Side-chain chemistry of a minibinder against a Cellulomonas DUF86 protein

The site on this DUF86 domain-containing protein from Cellulomonas mixes nonpolar helical surface with arginines and glutamates. A 93-residue minibinder must cover the nonpolar part while accommodating the charges around it. All structures and binding effects described here are computed, not measured.

Target sequence: MSRDPIDALGVALDHLALMERHRTVGDLAMPVVFDAVCMRLSSAIEALSNVPRDWLDEAFGERWPQIRATRNVIAHVYDQIEEQVIRDVVDRELIELTAGVRRMIDRHAPGLEPELP

Starting binder: GPDEPVPNSEYTPEQWRAYLALLEIIYLGVEAVRRIAEEEGNEDAKELLEIIEKFAKSDGDEPPTASELEKIAEYSPKLYDKIKEVAEELKAQ

Modelled complex:
């Protein structure tokens, strides 16, 4: 199955925009807000997995495998490691993903910028 | 055995901490690890780099083995400050 690369990027942007909206209207200390943010982060990473690999390499370099692995961290470590450590990972990945997606938009899809947080 | 893949769901808390340390090192910068391993001849960094490259070859889908996690747990505390320092130097260039 193939998906149009611009469409895949748009799906990722939608999740990132919703994630940022959750963070701005809620407090990450609240479990329901944190869970919503984690769900959107995982969904954004999944959508980006459908973007061409050379775009991911341009945007994230050698960090893409680590970014992709964050889904497993969220799914499994959440209950085993201190909550603050997981929050720091999530905050770091949000920053990195947002910057990388912005680079992909600038290079490949300049019309999508208005939706990026 | 210790050389066989272990699913993330079966990791102990110590193995998860080693896994998170690996991810942090990759975030800081693989090029910093590469410089320490190759230009400075650090044997621990060479082994860490091999683990990173194997992880990258599976695109992050195949988690480190128990043996690899033990090495990460041993090497990462010894090298973390150096990796961070080199990574900062590389960003300044």
């Amino acid at each position: 199955m193939s998906r149009d690369p611009i469409d895949a990027l748009g799906v990722a942007l939608d999740h990132l925009a919703l994630m940022e909206r959750h963070r701005t209207v809620g407090d990450l200390a609240m479990p329901v807000v944190f869970d919503a943010v984690c769900m959107r982060l995982s969904s954004a990473i999944e959508a980006l997995s459908n973007v061409p690999r050379d775009w991911l390499d341009e945007a994230f370099g050698e960090r893409w495998p680590q970014i992709r692995a964050t889904r497993n961290v969220i799914a499994h470590v959440y209950d085993q490691i201190e909550e603050q450590v997981i929050r720091d990972v999530v905050d770091r990945e949000l920053i990195e993903l947002t910057a990388g997606v912005r680079r992909m938009i600038d290079r490949h899809a300049p019309g999508l910028e208005p939706e990026l947080p | 055995g210790p050389d066989e893949p272990v699913p993330n769901s079966e990791y102990t808390p110590e193995q998860w901490r080693a896994y998170l340390a690996l991810l942090e090192i990759i975030y800081l910068g693989v090029e910093a690890v590469r410089r320490i391993a190759e230009e400075e001849g650090n044997e621990d960094a060479k082994e860490l780099l091999e683990i990173i490259e194997k992880f990258a070859k599976s695109d992050g889908d195949e988690p480190p083995t128990a043996s690899e996690l033990e090495k990460i747990a041993e090497y990462s505390p010894k090298l973390y400050d150096k990796i961070k320092e080199v990574a900062e130097e590389l960003k300044a260039q």

The first trial is F55W/D59P. Binder F55, in helix 3, rests on target P65, while the loop residue D59 forms a salt bridge with target R53 and a backbone hydrogen bond to target R68. The variant is predicted to lose affinity, so the starting design remains the current lead. No reliable pose emerges, and either the larger ring or the loss of the carboxylate could be responsible.

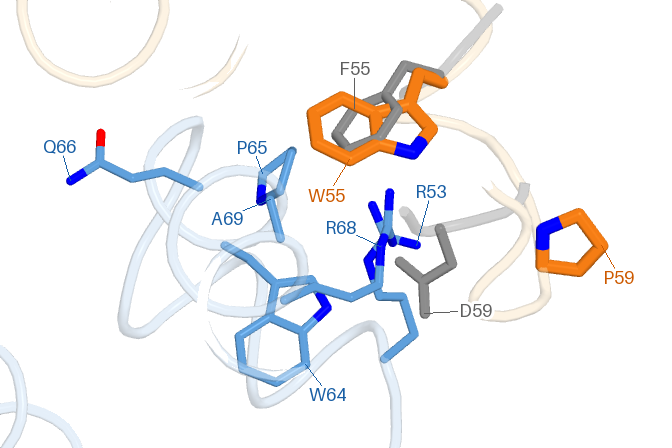
F55W/D59P near target R53, P65 and R68, with old side chains gray, new ones orange and target residues blue. In every panel, a dashed line is a polar contact in that particular model; only those that persist from model to model count as bonds in the text.

Next, Y19D is examined in helix 1, where the tyrosine only grazes target A69 and V73. Predicted binding is greatly diminished. The variant has no dependable pose, and such light contacts do not explain the loss. Aspartate may destabilize the helix or sit poorly beside nonpolar surface.

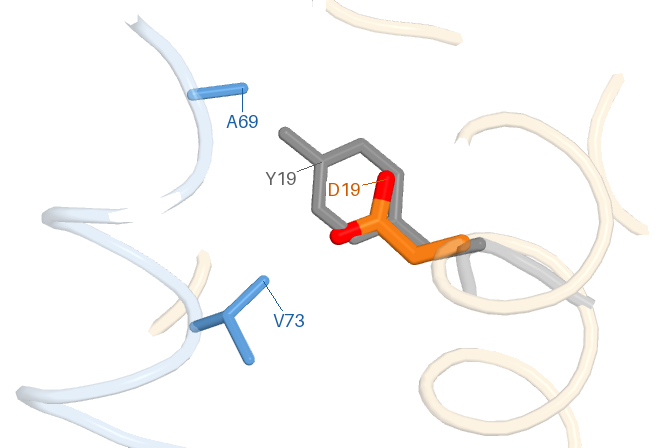
Y19D laid onto the earlier pose, beside target A69 and V73.

E24Q/Y27R changes helix 1 as well. Binder E24 pairs with target R92, and binder Y27 lies against target R92 and E96, with a backbone hydrogen bond to target R63. The predicted effect is a probable impairment. The model cannot place the variant with confidence, but removing an acid and adding a base near target arginines could be unfavorable.

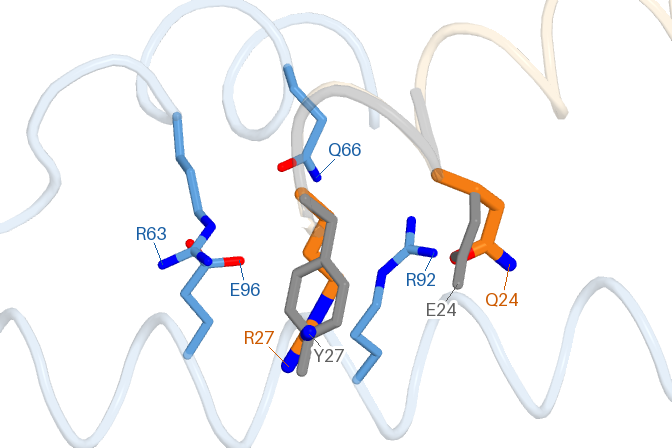
E24Q/Y27R laid onto the earlier pose, near target R63, Q66, R92 and E96.

R34Q replaces a helix 2 arginine that forms a salt bridge with target E62. Benchmarked against the current lead, it ranks lower for predicted binding. Its pose is uncertain. Glutamine cannot supply the ion pair, and it may leave the repulsion between binder E31 and target E62 uncompensated.

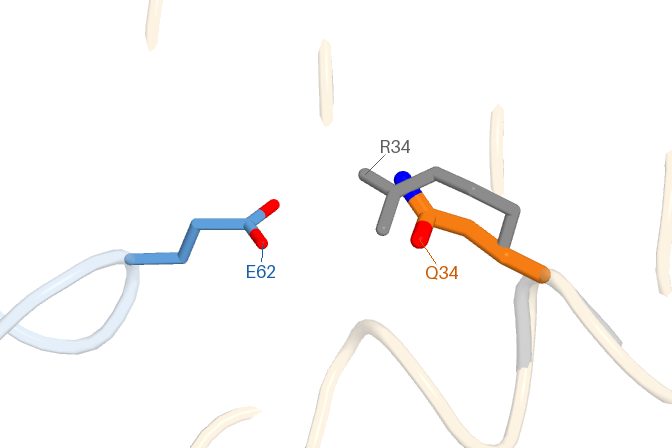
R34Q laid onto the earlier pose, facing target E62.

L20R alters a helix 1 leucine that sits against target V73 and I81. This variant is expected to lose much of its affinity. No credible pose results, probably because a charged group is costly to bury among aliphatic side chains.

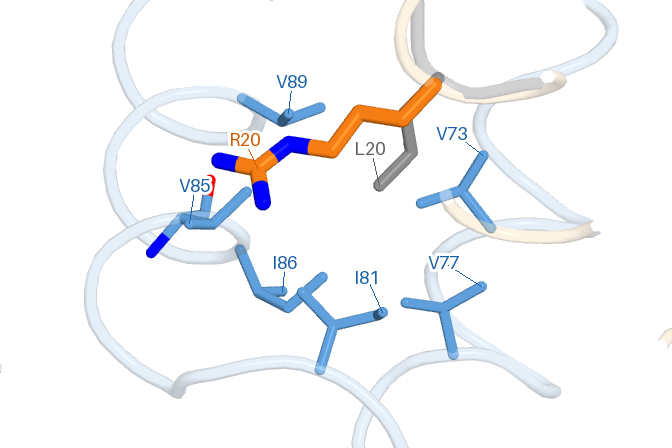
L20R laid onto the earlier pose, among target V73, V77, I81 and V85.

D61A removes a loop aspartate that forms a salt bridge with target R68. Predicted binding is enhanced, and the variant becomes the current lead. The alanine only brushes R68. Binder Y19 gains a hydrogen bond to target N72, and binder D59 settles against target W64 while losing its backbone bond to R68. An exposed salt bridge may be worth little, and removing it may let the binder seat differently.

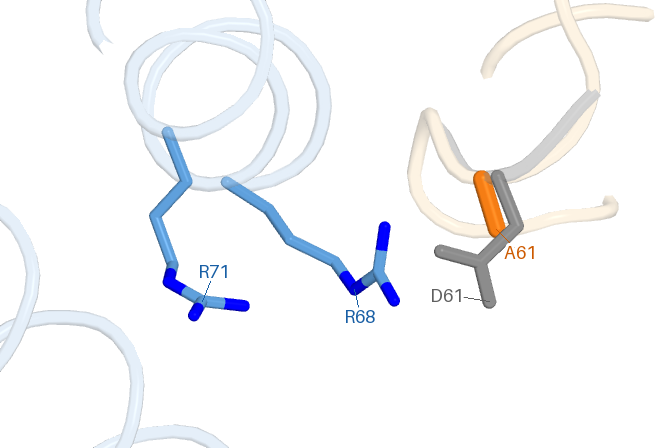
D61A beside target R68 and R71.

Y27D, made on this new lead, replaces the ring lying against target R63, R92 and E96. The prediction is a probable severe impairment. There is no trustworthy pose. Despite the neighboring arginines, a short acid probably cannot replace the ring's broad contact, and target E96 may repel it.

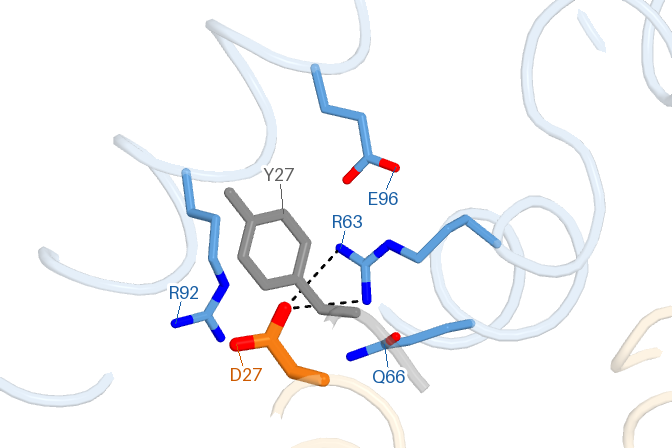
Y27D near target R63, Q66, R92 and E96.

L23Y changes a helix 1 leucine that contacts target Q66 and A69. Against the current lead, it ranks far lower for predicted binding. The pose is unresolved, though one possibility is that the hydroxyl ends up buried without room or a partner.

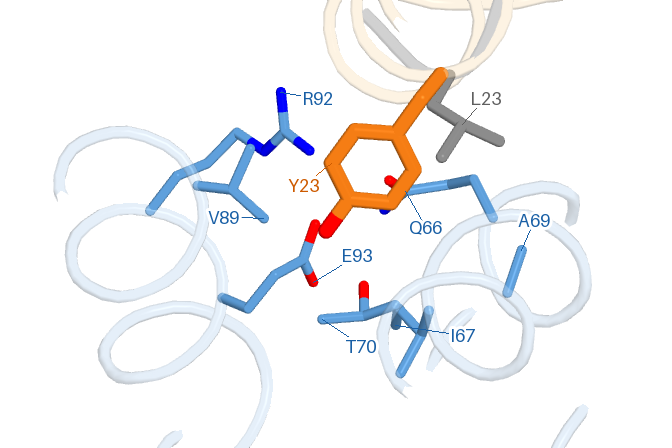
L23Y laid onto the earlier pose, near target Q66, A69, T70 and V89.

L23W replaces the same leucine, again facing target Q66 and A69. The variant is predicted to lose affinity heavily. It too lacks a reliable pose, and the wide double ring may exceed the available space.

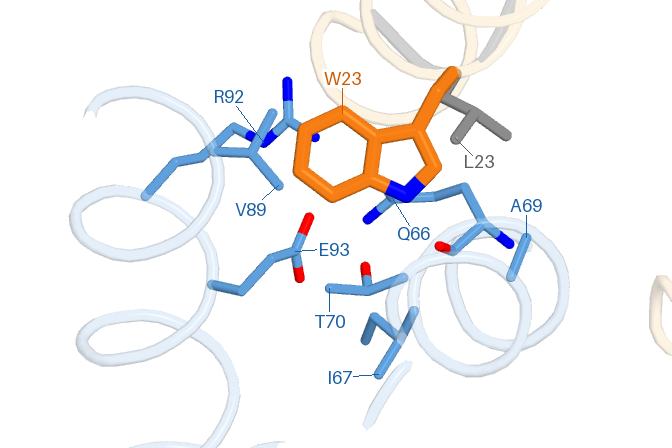
L23W laid onto the earlier pose, near target Q66, A69, T70 and V89.

N8L is examined in the binder's N-terminal loop, where the asparagine touches and hydrogen-bonds to target N72. Modelled binding is enhanced, and N8L joins D61A in the current lead. The leucine lies against target N72 and H76, although binder W16 loses contact with target V73. Covering more surface plausibly outweighs an exposed hydrogen bond that water can replace.

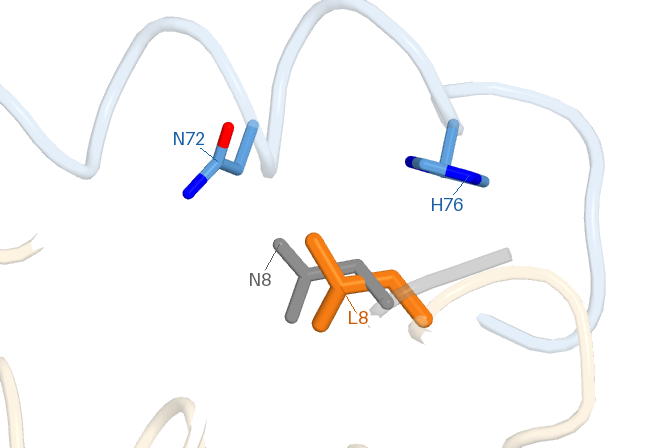
N8L against target N72 and H76.

Y11H/F55Y combines loop and helix 3 mutations. Binder Y11 makes a backbone hydrogen bond to target Q80, and binder F55 rests on target P65 and A69. The computed result is a probable large impairment. With no settled pose, the cause is unclear, though a new hydroxyl could be unwelcome against proline and alanine.

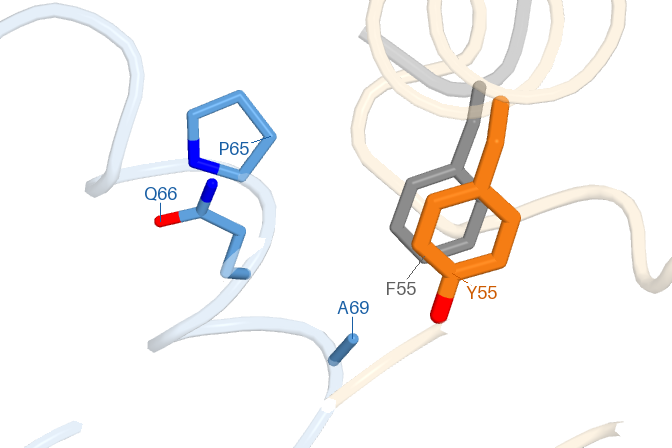
F55Y near target P65, Q66 and A69.

Y11Q changes only that loop tyrosine, with its backbone bond to target Q80. It ranks about equally for predicted binding, and the current lead is retained. The glutamine makes no persistent target contact. Binder L8, W16 and L23 pick up target V73, V77 and T70, respectively, while binder P13, W16 and Y19 let go of target Q80, H76 and N72. These shifts may cancel. The tyrosine appears dispensable, which casts suspicion on F55Y in the previous trial without proving it responsible.

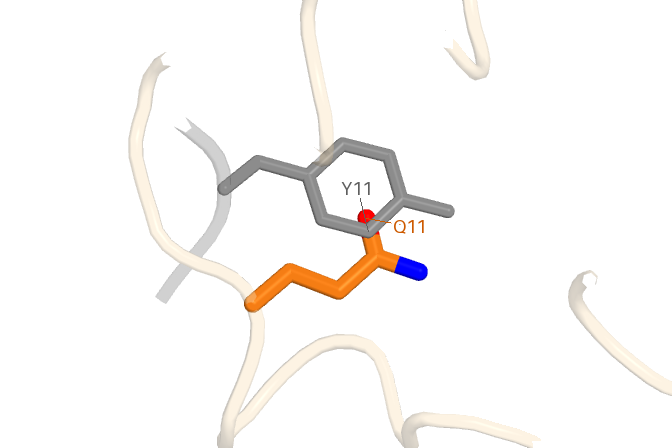
Y11Q, with no target residue close enough to be drawn.

P13K/L23F alters helix 1, where binder P13 touches target Q80 and binder L23 contacts target Q66 and A69. The variant is predicted to gain affinity and becomes the current lead. The lysine hardly reaches Q80, while the phenylalanine spans target Q66, A69, T70 and V73. Binder W16 regains target V73, binder L20 reaches target V85, and binder R17 pairs with target E82, although Y19 loses its hydrogen bond to target N72. Phenylalanine may fill the space without tyrosine's hydroxyl or tryptophan's width, but neither mutation is tested alone, so the credit cannot be assigned.

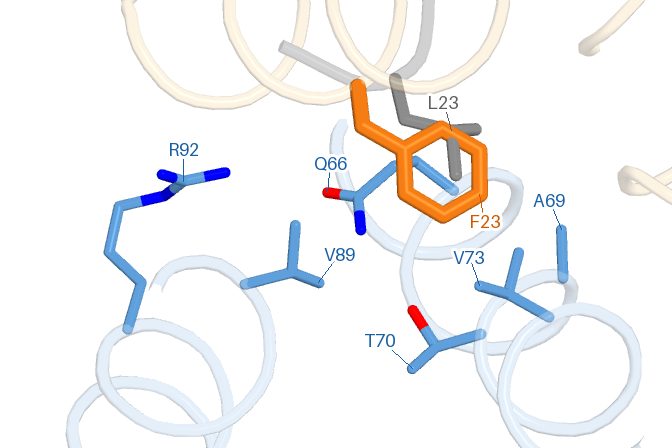
L23F among target Q66, A69, T70 and V73.

R17H/Y27R replaces the helix 1 arginine paired with target E82 and the tyrosine against target R92 and E96. Predicted binding is diminished. The histidine has no lasting target contact. The new arginine touches target R63 and R92 and forms a salt bridge with target E93, but it brings positive charge close to R92. Binder L20 also loses target V85, and binder F23 loses target T70. Repulsion, looser packing and the missing E82 pair could all contribute.

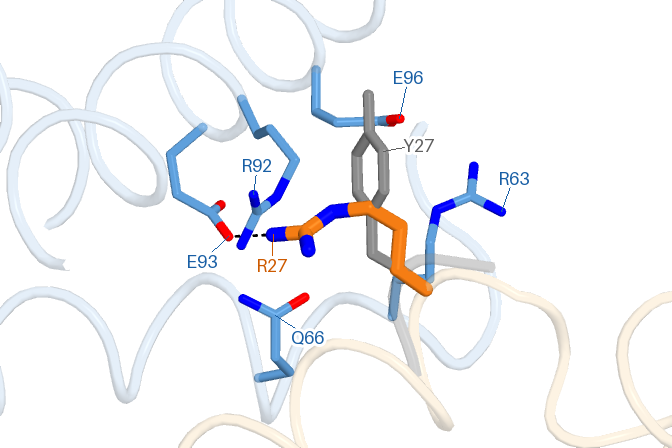
Y27R near target R63, R92, E93 and E96.

R17H is then tried alone, again replacing the partner of target E82. The prediction is a probable impairment. Histidine again finds no steady contact, and a new backbone hydrogen bond from binder S9 to target Q80 does not compensate. Shorter and mostly neutral, histidine probably cannot sustain the ion pair. This mutation could therefore account for at least part of the previous loss.

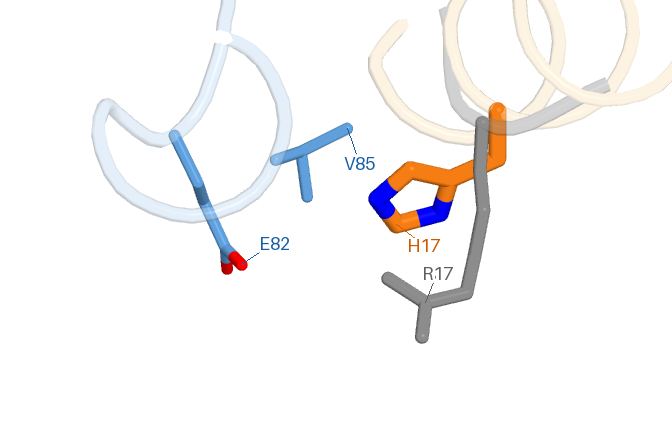
R17H near target E82 and V85.

L20A/E24Q changes the leucine against target V73 and V85 and the glutamate paired with target R92. Compared with the current lead, it ranks lower for predicted binding. The pose shifts, placing the alanine against target V77 and I81, while the glutamine touches I81 and hydrogen-bonds to the backbone of target E82. Binder W16 trades target V73 and Q80 for V77, binder Y19 engages target N72, and binder L8 leaves target H76. Lost bulk and lost charge may both loosen the register of helix 1.

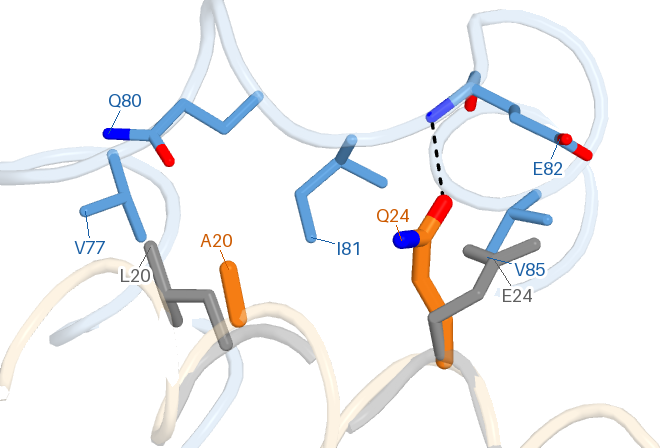
L20A/E24Q near target V77, I81, E82 and V85, with the old binder laid onto the new pose.

The best design overall carries N8L/P13K/L23F/D61A. Its predicted binding is far better than that of the starting design, and its interface is modelled with confidence.

Final binder: GPDEPVPLSEYTKEQWRAYLALFEIIYLGVEAVRRIAEEEGNEDAKELLEIIEKFAKSDGAEPPTASELEKIAEYSPKLYDKIKEVAEELKAQ

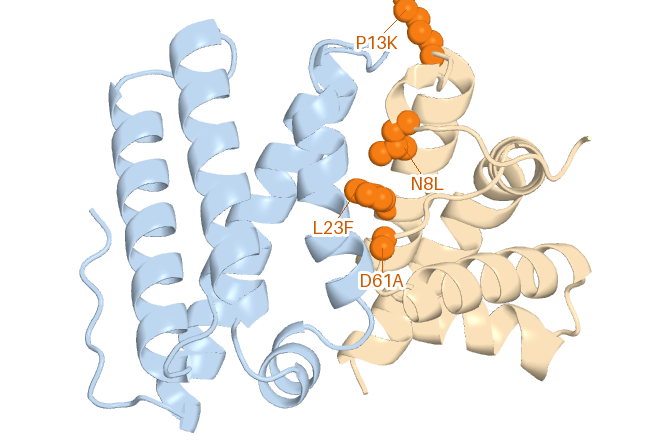
The final complex, with the target pale blue, the binder pale orange and side chains that differ from the start as orange spheres.

The predictions favor a nonpolar face on helix 1, with binder W16, Y19, L20 and F23 gathered around target V73, and a leucine at binder position 8 covering target N72 and H76. They favor keeping tyrosine at position 27 against target R92 and E96, and phenylalanine at 55 on target P65, although F55 is changed only in combination. Around this core, they favor arginines at binder positions 17 and 34 for target E82 and E62. Binder E24 and D59 supply acids for target R92 and for R53 and R68, but their individual value is untested. Not every salt bridge is needed, since alanine is preferred to aspartate at binder position 61, and position 11 tolerates glutamine. The substitutions to avoid, on these predictions, are aspartate at 19 or 27, arginine at 20, tyrosine or tryptophan at 23, histidine at 17 and glutamine at 34.